Reshaping an antibody Fv against a Paenibacillus HPt domain protein

The target is an HPt domain-containing protein from Paenibacillus, possibly a single domain of it: MMDAHIPVLDEETISGIRELDGDGESELLRTLLNMFTSDTPLRIEALQKAIDNKDLAESAGVAHSLRSGSLGIGAQVLASVCAGIELHARQDNLAAAAALLPDVSAAYKEACSQLLSLL

The starting antibody Fv: VH: QVQLQQSGAELVKPGASVKLSCTPSGFTITNYIIQWVKQRPEQGLEWIGRIVPSSGRTKYDPKFQGKATITADTSSNTAYLQLSSLTSEDTAVYYCASPLFIPETFTIREYWGQGTTVTVSS VL: DIEMTQSPSSLGVSVGEKVTMSCKSSQNLILGNIKDSPLAWYQQKPGQSPKLLIYWASDRISGVPDRFTGTGSGTDFTLTISSVKAEDLAVYYCQQFLNPPFTFGAGTKLELK

Here is the predicted structure of the unmutated complex.
Amino acid sequence: MMDAHIPVLDEETISGIRELDGDGESELLRTLLNMFTSDTPLRIEALQKAIDNKDLAESAGVAHSLRSGSLGIGAQVLASVCAGIELHARQDNLAAAAALLPDVSAAYKEACSQLLSLL
Amino acid sequence: QVQLQQSGAELVKPGASVKLSCTPSGFTITNYIIQWVKQRPEQGLEWIGRIVPSSGRTKYDPKFQGKATITADTSSNTAYLQLSSLTSEDTAVYYCASPLFIPETFTIREYWGQGTTVTVSS
Amino acid sequence: DIEMTQSPSSLGVSVGEKVTMSCKSSQNLILGNIKDSPLAWYQQKPGQSPKLLIYWASDRISGVPDRFTGTGSGTDFTLTISSVKAEDLAVYYCQQFLNPPFTFGAGTKLELK
């Protein structure tokens, strides 16, 4: 059943951001969210293109970059999906990598939804 | 099975206060945002506010500032909505809701409590 | 606050009809370079809690029939039911989740003719 699941946002990372923000204004969180929403859609598009072009090295590199950016804001489910794509690309299995692209989009949107609700 | 169980119906007098509860089963509230929504009889939905139970941080619609107080008690796994200085305008059904992401299927489920009816008698 | 305006307030339909309903926001619902808008659609049947149907303007929640389609971006959004079933008779609400307060529209009631 759905009685237990992994949080979309890493609580430790979010707590760290909130402590640096102090009370009330969420300026650091807003800055990080603005960067995340500006950059990540472009990288997801680049990942899609690299996979469509069957470019193994580019696919792995963009997925790695997406994972790193995701961890920085606490988007741990997204980071996990990106790690899976990177692994598939390194194993020369772009069909499996492509199958995870909808999951990248879903995890990203949910991370944004939860970050928006924290403002 | 995941559920949000809300406390029972309340019949209260004007000027009183009431505290409604929302207790999830199947998950721990510290990991999720709990929202509260008001619905007057035969009317639409109004977002009241939300709490982040892990930190206790809240956000309210300005219309409910001073009327509503949202709290959470992590030890009892329960969120609360307190309504103060009740008037007939507060007669409504009050819902709690929480979004859950299911990583195994990459799906969103949003769970809503059954609602608690508050009736403010004249 | 972002105001959400739904039209029509009610709509009479026959089973099998295609219906559309409108939701307009007082501000652009745009978040960075994300193509989809932070807008949700809910269904509420009589005596029941609201149920989330559509997320991010066009993403159907798992288990929602494919006859439900959300479209639109920016300020103008549409929910379409391609062939109405009796079980679809409900009130439909849109909600923006860009900025708190996360406001709802007033709803569109779908009734049997």

Numbering is sequential along each chain; residues marked heavy or light are the antibody's, and all others are the target's. Nothing is measured in a lab: structures and outcomes alike are computed.

The site is mostly helical. The heavy chain meets the target's N-terminal loop, a patch around Val77 and Val81, and the C-terminal end. The light chain lies across the helices bearing Thr37 and Lys109. Each variant is built on the working design, the best so far, and compared with it.

1. What happens with methionine in place of heavy Arg57 and tyrosine in place of light Trp56? Prediction: the variant scores far below the starting design. Heavy Arg57 forms a salt bridge with Asp23, while light Trp56 rests on Lys109 and Cys112 and hydrogen-bonds to Ser113. Tyrosine may cover that surface less well, but the variant cannot be placed reliably, so its contacts are unknown.

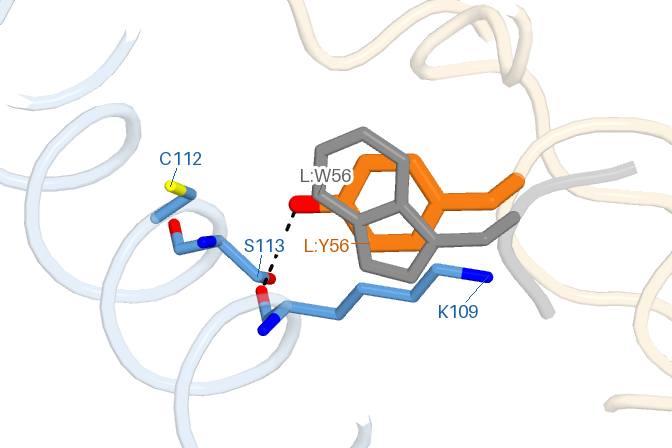
Tyrosine (orange) in place of light Trp56 (gray), with target Lys109, Cys112 and Ser113 (blue). Here and below, any dashes link polar atoms that lie close in one sampled model; the text follows the consensus of the predictions, so the two can differ.

2. What about glutamate in place of heavy Arg50, serine in place of light Asn33 and lysine in place of light Asp36? Prediction: much weaker binding, with no dependable model of the complex. Originally, heavy Arg50 hydrogen-bonds to the backbone from Ser117 to Leu119, light Asn33 to that of Thr37 and Ser38, and light Asp36 pairs with Lys109. Either charge reversal could turn attraction into repulsion.

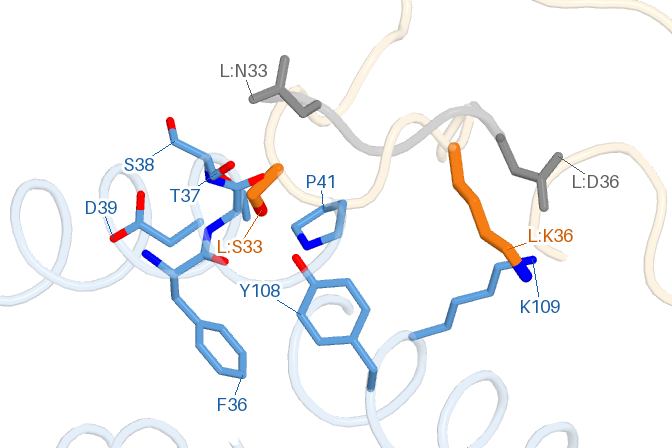
Light Ser33 and light Lys36 laid onto the earlier pose, near target Thr37, Ser38 and Lys109.

3. How does leucine fare in place of both heavy Phe101 and heavy Phe106? Prediction: it scores far below the working design. In CDR-H3, the first ring lies against Val8 and Glu110, the second against Val77, Val81, Asp103 and Ala107. The smaller leucines may underfill these surfaces, though no trustworthy arrangement emerges to show it.

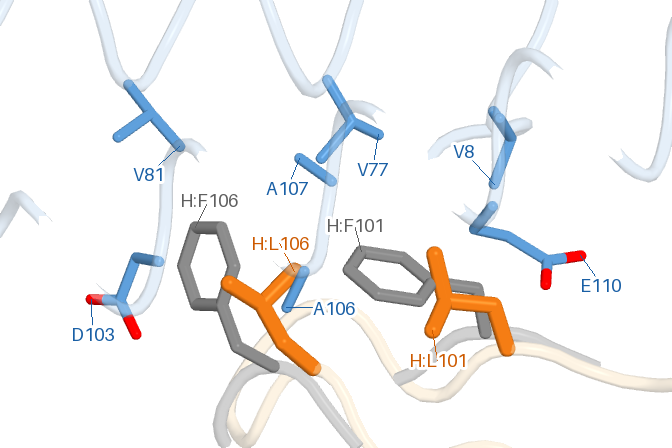
Leucines in place of heavy Phe101 and heavy Phe106, near target Val8, Val77 and Val81.

4. Suppose the light chain takes glycine in place of Ile34, glutamine in place of Trp56 and aspartate in place of Asn99? Prediction: binding is far weaker, and the fit uncertain. Light Ile34 contacts Thr37 and Tyr108, whereas light Asn99 only grazes Arg30. Removing hydrophobic bulk at light positions 34 and 56 is a plausible cost.

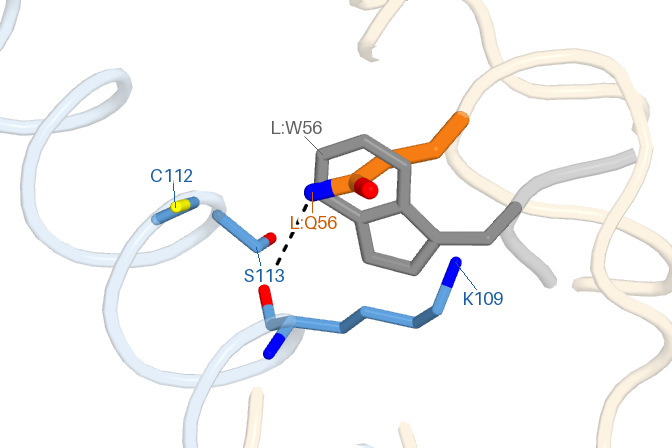
Glutamine in place of light Trp56, with target Lys109, Cys112 and Ser113.

5. What follows from asparagine in place of heavy Ser54 and leucine in place of heavy Arg57, both in CDR-H2? Prediction: the variant scores about level, and the working design stays. Asparagine keeps the hydrogen bond to Glu11. Leucine gives up the Asp23 salt bridge but leans on Arg18 without crowding it with positive charge, so loss and relief may cancel.

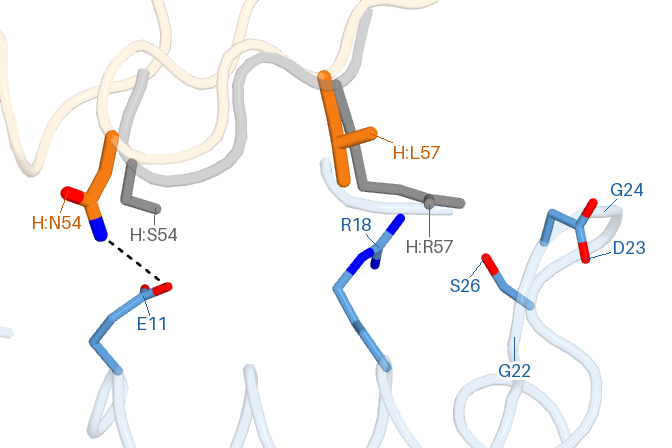
The replacements heavy Asn54 and heavy Leu57, near target Glu11, Arg18 and Asp23.

6. And serine in place of heavy Ile102, with lysine in place of heavy Pro103? Prediction: this scores far above the working design and takes over. Packing against Met2 and His5 gives way to heavy Lys103 lying on Ile6. Backbone hydrogen bonds now join heavy Lys103 to Ala4 and heavy Phe101 to Ile6. Proline is rigid and lacks a backbone NH, so its removal may let the loops pair, though serine could share the credit.

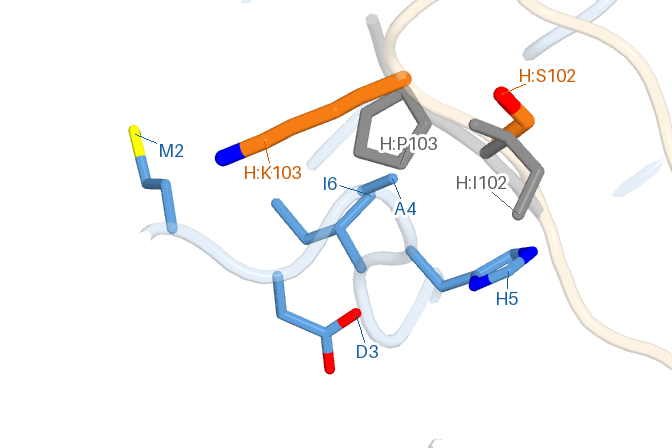
The replacements heavy Ser102 and heavy Lys103, beside target Met2 through Ile6.

7. What comes of glutamine in place of heavy Pro99 and tyrosine in place of heavy Phe101? Prediction: the variant binds much more weakly. Both new residues keep their predecessors' contacts, but heavy Lys103 loses its backbone bond to Ala4. A shifted loop may be responsible; the replaced residues' own contacts explain little.

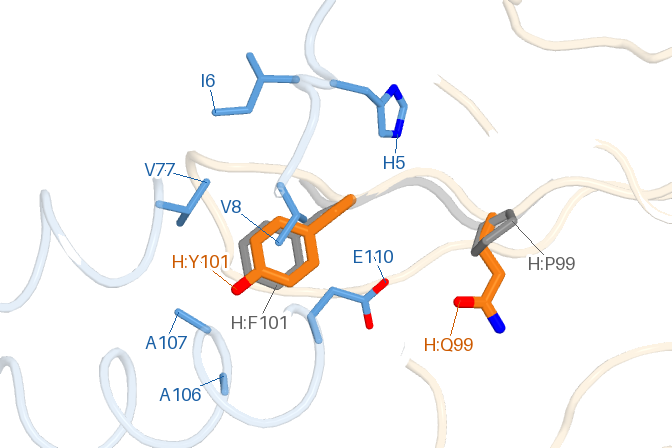
The replacements heavy Gln99 and heavy Tyr101, with target Ile6, Val8 and Glu110.

8. How about alanine in place of heavy Ser54 and threonine in place of heavy Leu100? Prediction: a fall far below the working design. Alanine cannot hydrogen-bond to Glu11, and heavy Tyr32 leaves Pro7. Threonine adds a bond to His5, and heavy Tyr32 bonds to the nearby target backbone, but these gains apparently do not compensate.

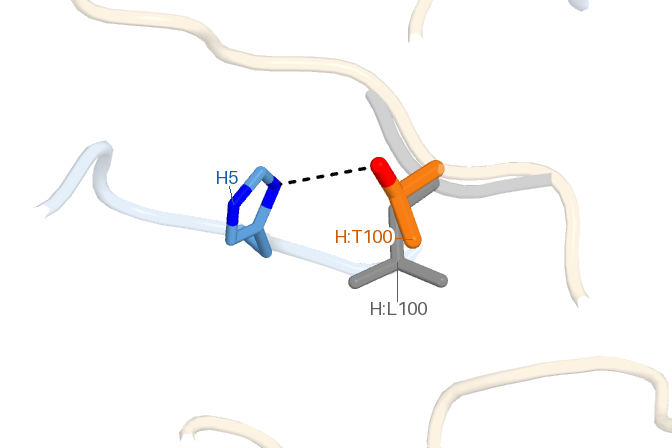
Threonine in place of heavy Leu100, beside target His5.

9. What if we put threonine in place of heavy Glu104, valine in place of heavy Ile108 and methionine in place of light Ile34? Prediction: the variant binds more tightly and becomes the working design. Threonine eases away from Ala4, valine still meets Glu110, and methionine retains Thr37, Tyr108 and Cys112. The benefit may be indirect, since light Trp56 settles against Ser113 and light Asn99 gains a hydrogen bond to Arg30.

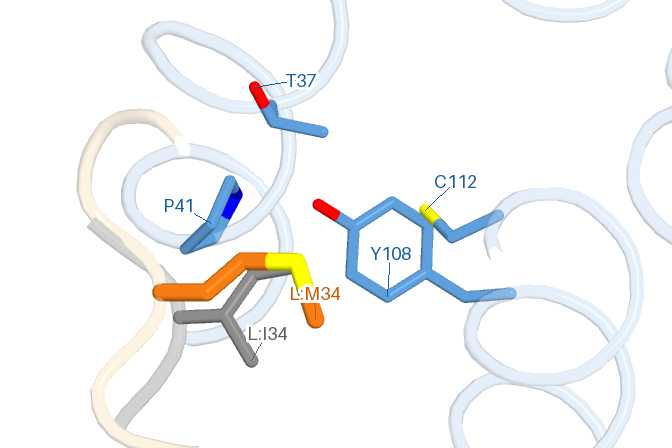
Methionine in place of light Ile34, with target Thr37, Tyr108 and Cys112.

10. Suppose the heavy chain takes histidine in place of Tyr32, phenylalanine in place of Ile33 and serine in place of Leu100? Prediction: it scores below the working design. Histidine trades Ile6 for His5, phenylalanine keeps Ser117 but loses Leu118, and serine adds a hydrogen bond to His5. Heavy Phe101 also loses its backbone bond to Ile6, suggesting looser pairing of the loops.

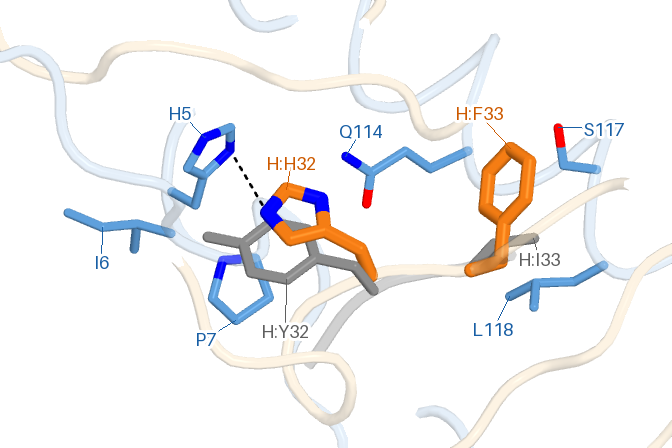
The replacements heavy His32 and heavy Phe33, with target His5, Ile6, Ser117 and Leu118.

11. What do tyrosine in place of heavy Arg50 and serine in place of light Asp36 do? Prediction: they weaken binding greatly. Tyrosine still bonds to the backbone of Ser117 and Leu118 but misses Leu119, which heavy Lys59 picks up. Serine offers Lys109 a hydrogen bond instead of a salt bridge. Either lost charge may matter.

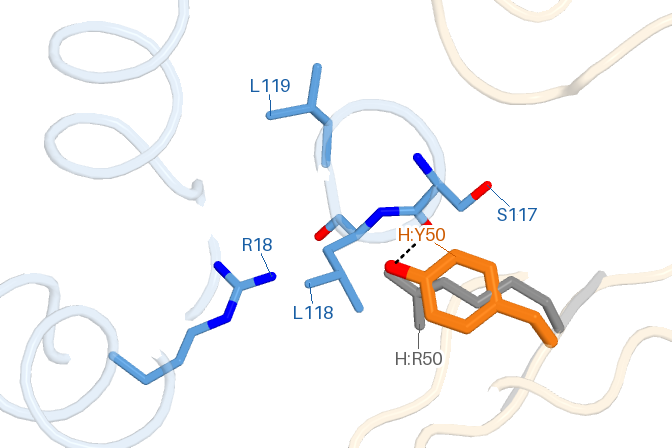
Tyrosine in place of heavy Arg50, with target Arg18 and Ser117 through Leu119.

12. Within heavy CDR-H3, what about leucine in place of Phe101, arginine in place of Lys103 and glutamate in place of Thr104? Prediction: the variant lands far below the working design. Leucine keeps Val8 but loses Glu110, arginine moves to His5, and glutamate finds no lasting partner. The backbone bonds to Ala4 and Ile6 both disappear, a likely source of the decline.

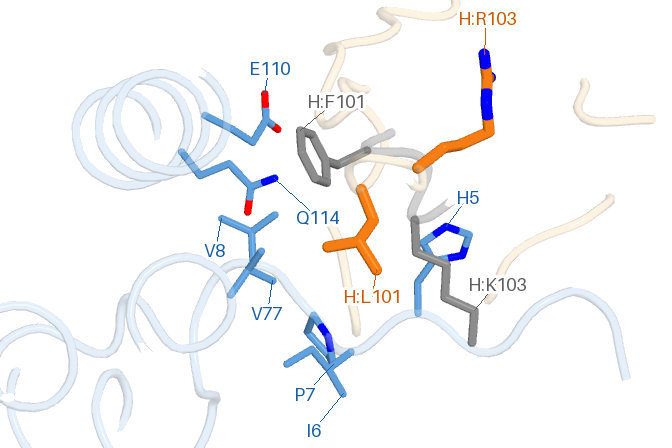
The replacements heavy Leu101 and heavy Arg103, with target His5, Ile6, Val8 and Glu110.

13. Where do isoleucine in place of heavy Ser102 and histidine in place of light Lys35 lead? Prediction: to much weaker binding. Isoleucine forfeits the hydrogen bond that serine now makes to Asp3. Histidine, shorter than lysine and mostly neutral, loses the Glu45 salt bridge, and neighbouring light Met34 slips off Thr37 and Cys112. Any of these losses could contribute.

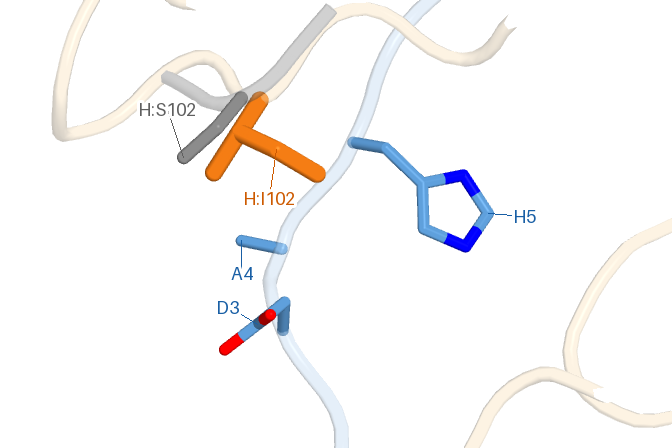
Isoleucine in place of heavy Ser102, beside target Asp3, Ala4 and His5.

14. How does the heavy chain do with aspartate in place of Ser102, arginine in place of Lys103 and tyrosine in place of Phe106? Prediction: this variant scores below the working design. Aspartate loses contact with Asp3, perhaps through like-charge repulsion. Arginine still touches Ile6 and tyrosine still covers Val77 and Val81, but the backbone bonds to Ala4 and Ile6 are gone.

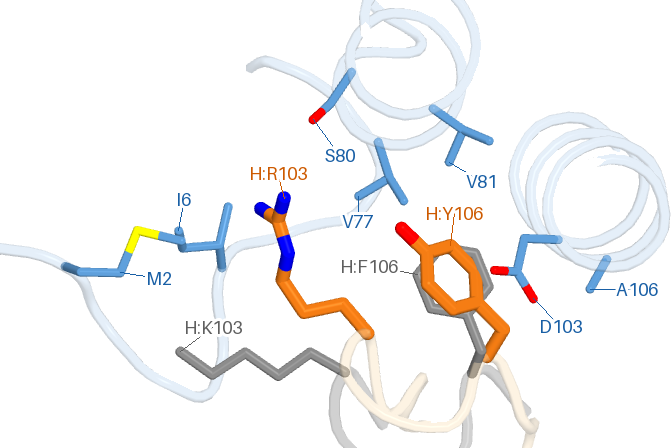
The replacements heavy Arg103 and heavy Tyr106, with target Ile6, Val77 and Val81.

15. What results from isoleucine in place of heavy Lys59 and tyrosine in place of both heavy Leu100 and heavy Phe106? Prediction: the antibody binds far more weakly. Heavy Ile59 remains peripheral and heavy Tyr106 keeps the old contacts, but heavy Tyr100 loses His5. Other heavy-chain packing on Ile6 and Leu118 also lapses, so the added bulk may unsettle neighbouring loops.

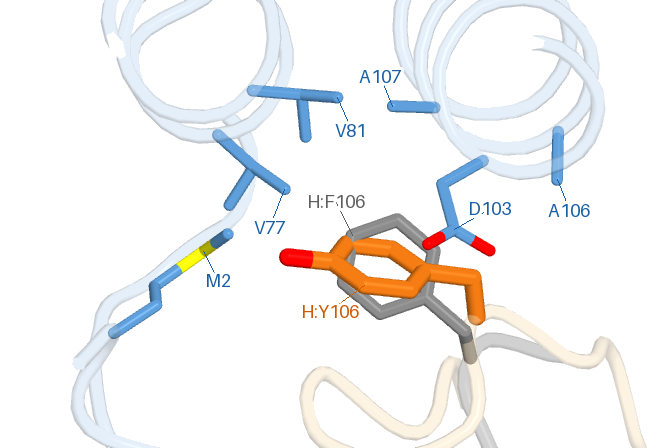
Tyrosine in place of heavy Phe106, with target Val77, Val81 and Asp103.

16. What about glycine in place of heavy Asn31 and lysine in place of heavy Pro99? Prediction: the variant scores above the working design and is adopted. Glycine largely releases Pro7, and heavy Tyr32 moves there from Ile6. Lysine, like proline, only brushes the helix around Glu110 and Gln114. The contacts offer no clear explanation for the gain.

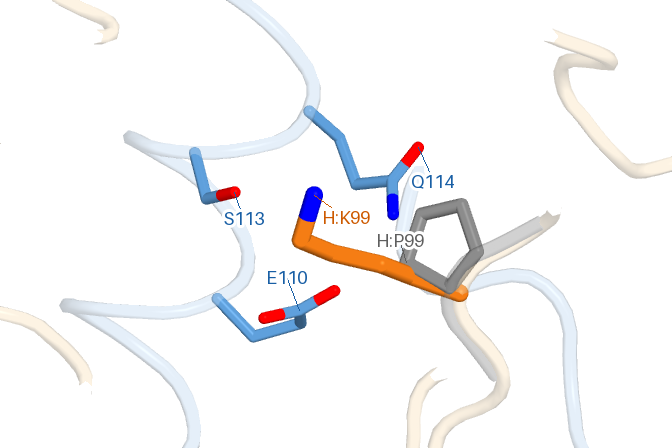
Lysine in place of heavy Pro99, near target Glu110, Ser113 and Gln114.

The best design combines variants 6, 9 and 16: heavy Gly31, Lys99, Ser102, Lys103, Thr104 and Val108, plus light Met34. It is predicted to bind far more tightly than the start.

Its sequence: VH: QVQLQQSGAELVKPGASVKLSCTPSGFTITGYIIQWVKQRPEQGLEWIGRIVPSSGRTKYDPKFQGKATITADTSSNTAYLQLSSLTSEDTAVYYCASKLFSKTTFTVREYWGQGTTVTVSS VL: DIEMTQSPSSLGVSVGEKVTMSCKSSQNLILGNMKDSPLAWYQQKPGQSPKLLIYWASDRISGVPDRFTGTGSGTDFTLTISSVKAEDLAVYYCQQFLNPPFTFGAGTKLELK

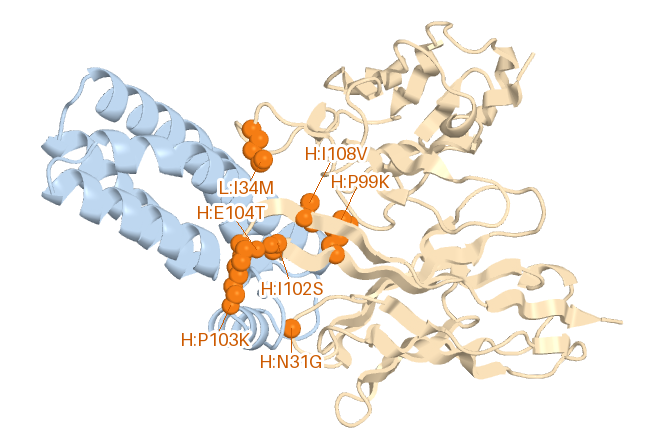
The final complex, with the target pale blue, the antibody pale orange and side chains that differ from the start as orange spheres.

What, then, does this target want? The predictions favor a CDR-H3 that pairs backbone to backbone with Ala4 and Ile6, as it does with small, polar heavy Ser102 beside heavy Lys103. Around that pairing they favor hydrophobic side chains: heavy Leu100 on His5, heavy Phe101 on Val8 and heavy Phe106 on Val77 and Val81. Light Met34 and light Trp56 supply similar bulk around Cys112.

The favored polar contacts are heavy Arg50 at the C-terminal backbone, a hydrogen-bonding side chain at heavy position 54 for Glu11, positive light Lys35 for Glu45 and negative light Asp36 for Lys109. Heavy position 57 appears able to do without its charge. The predictions disfavor variants that remove or reverse those favored charges, shrink the aromatic anchors, swap them for tyrosine or break the loop pairing. Because the replacements always come in groups, each single-position preference remains an inference.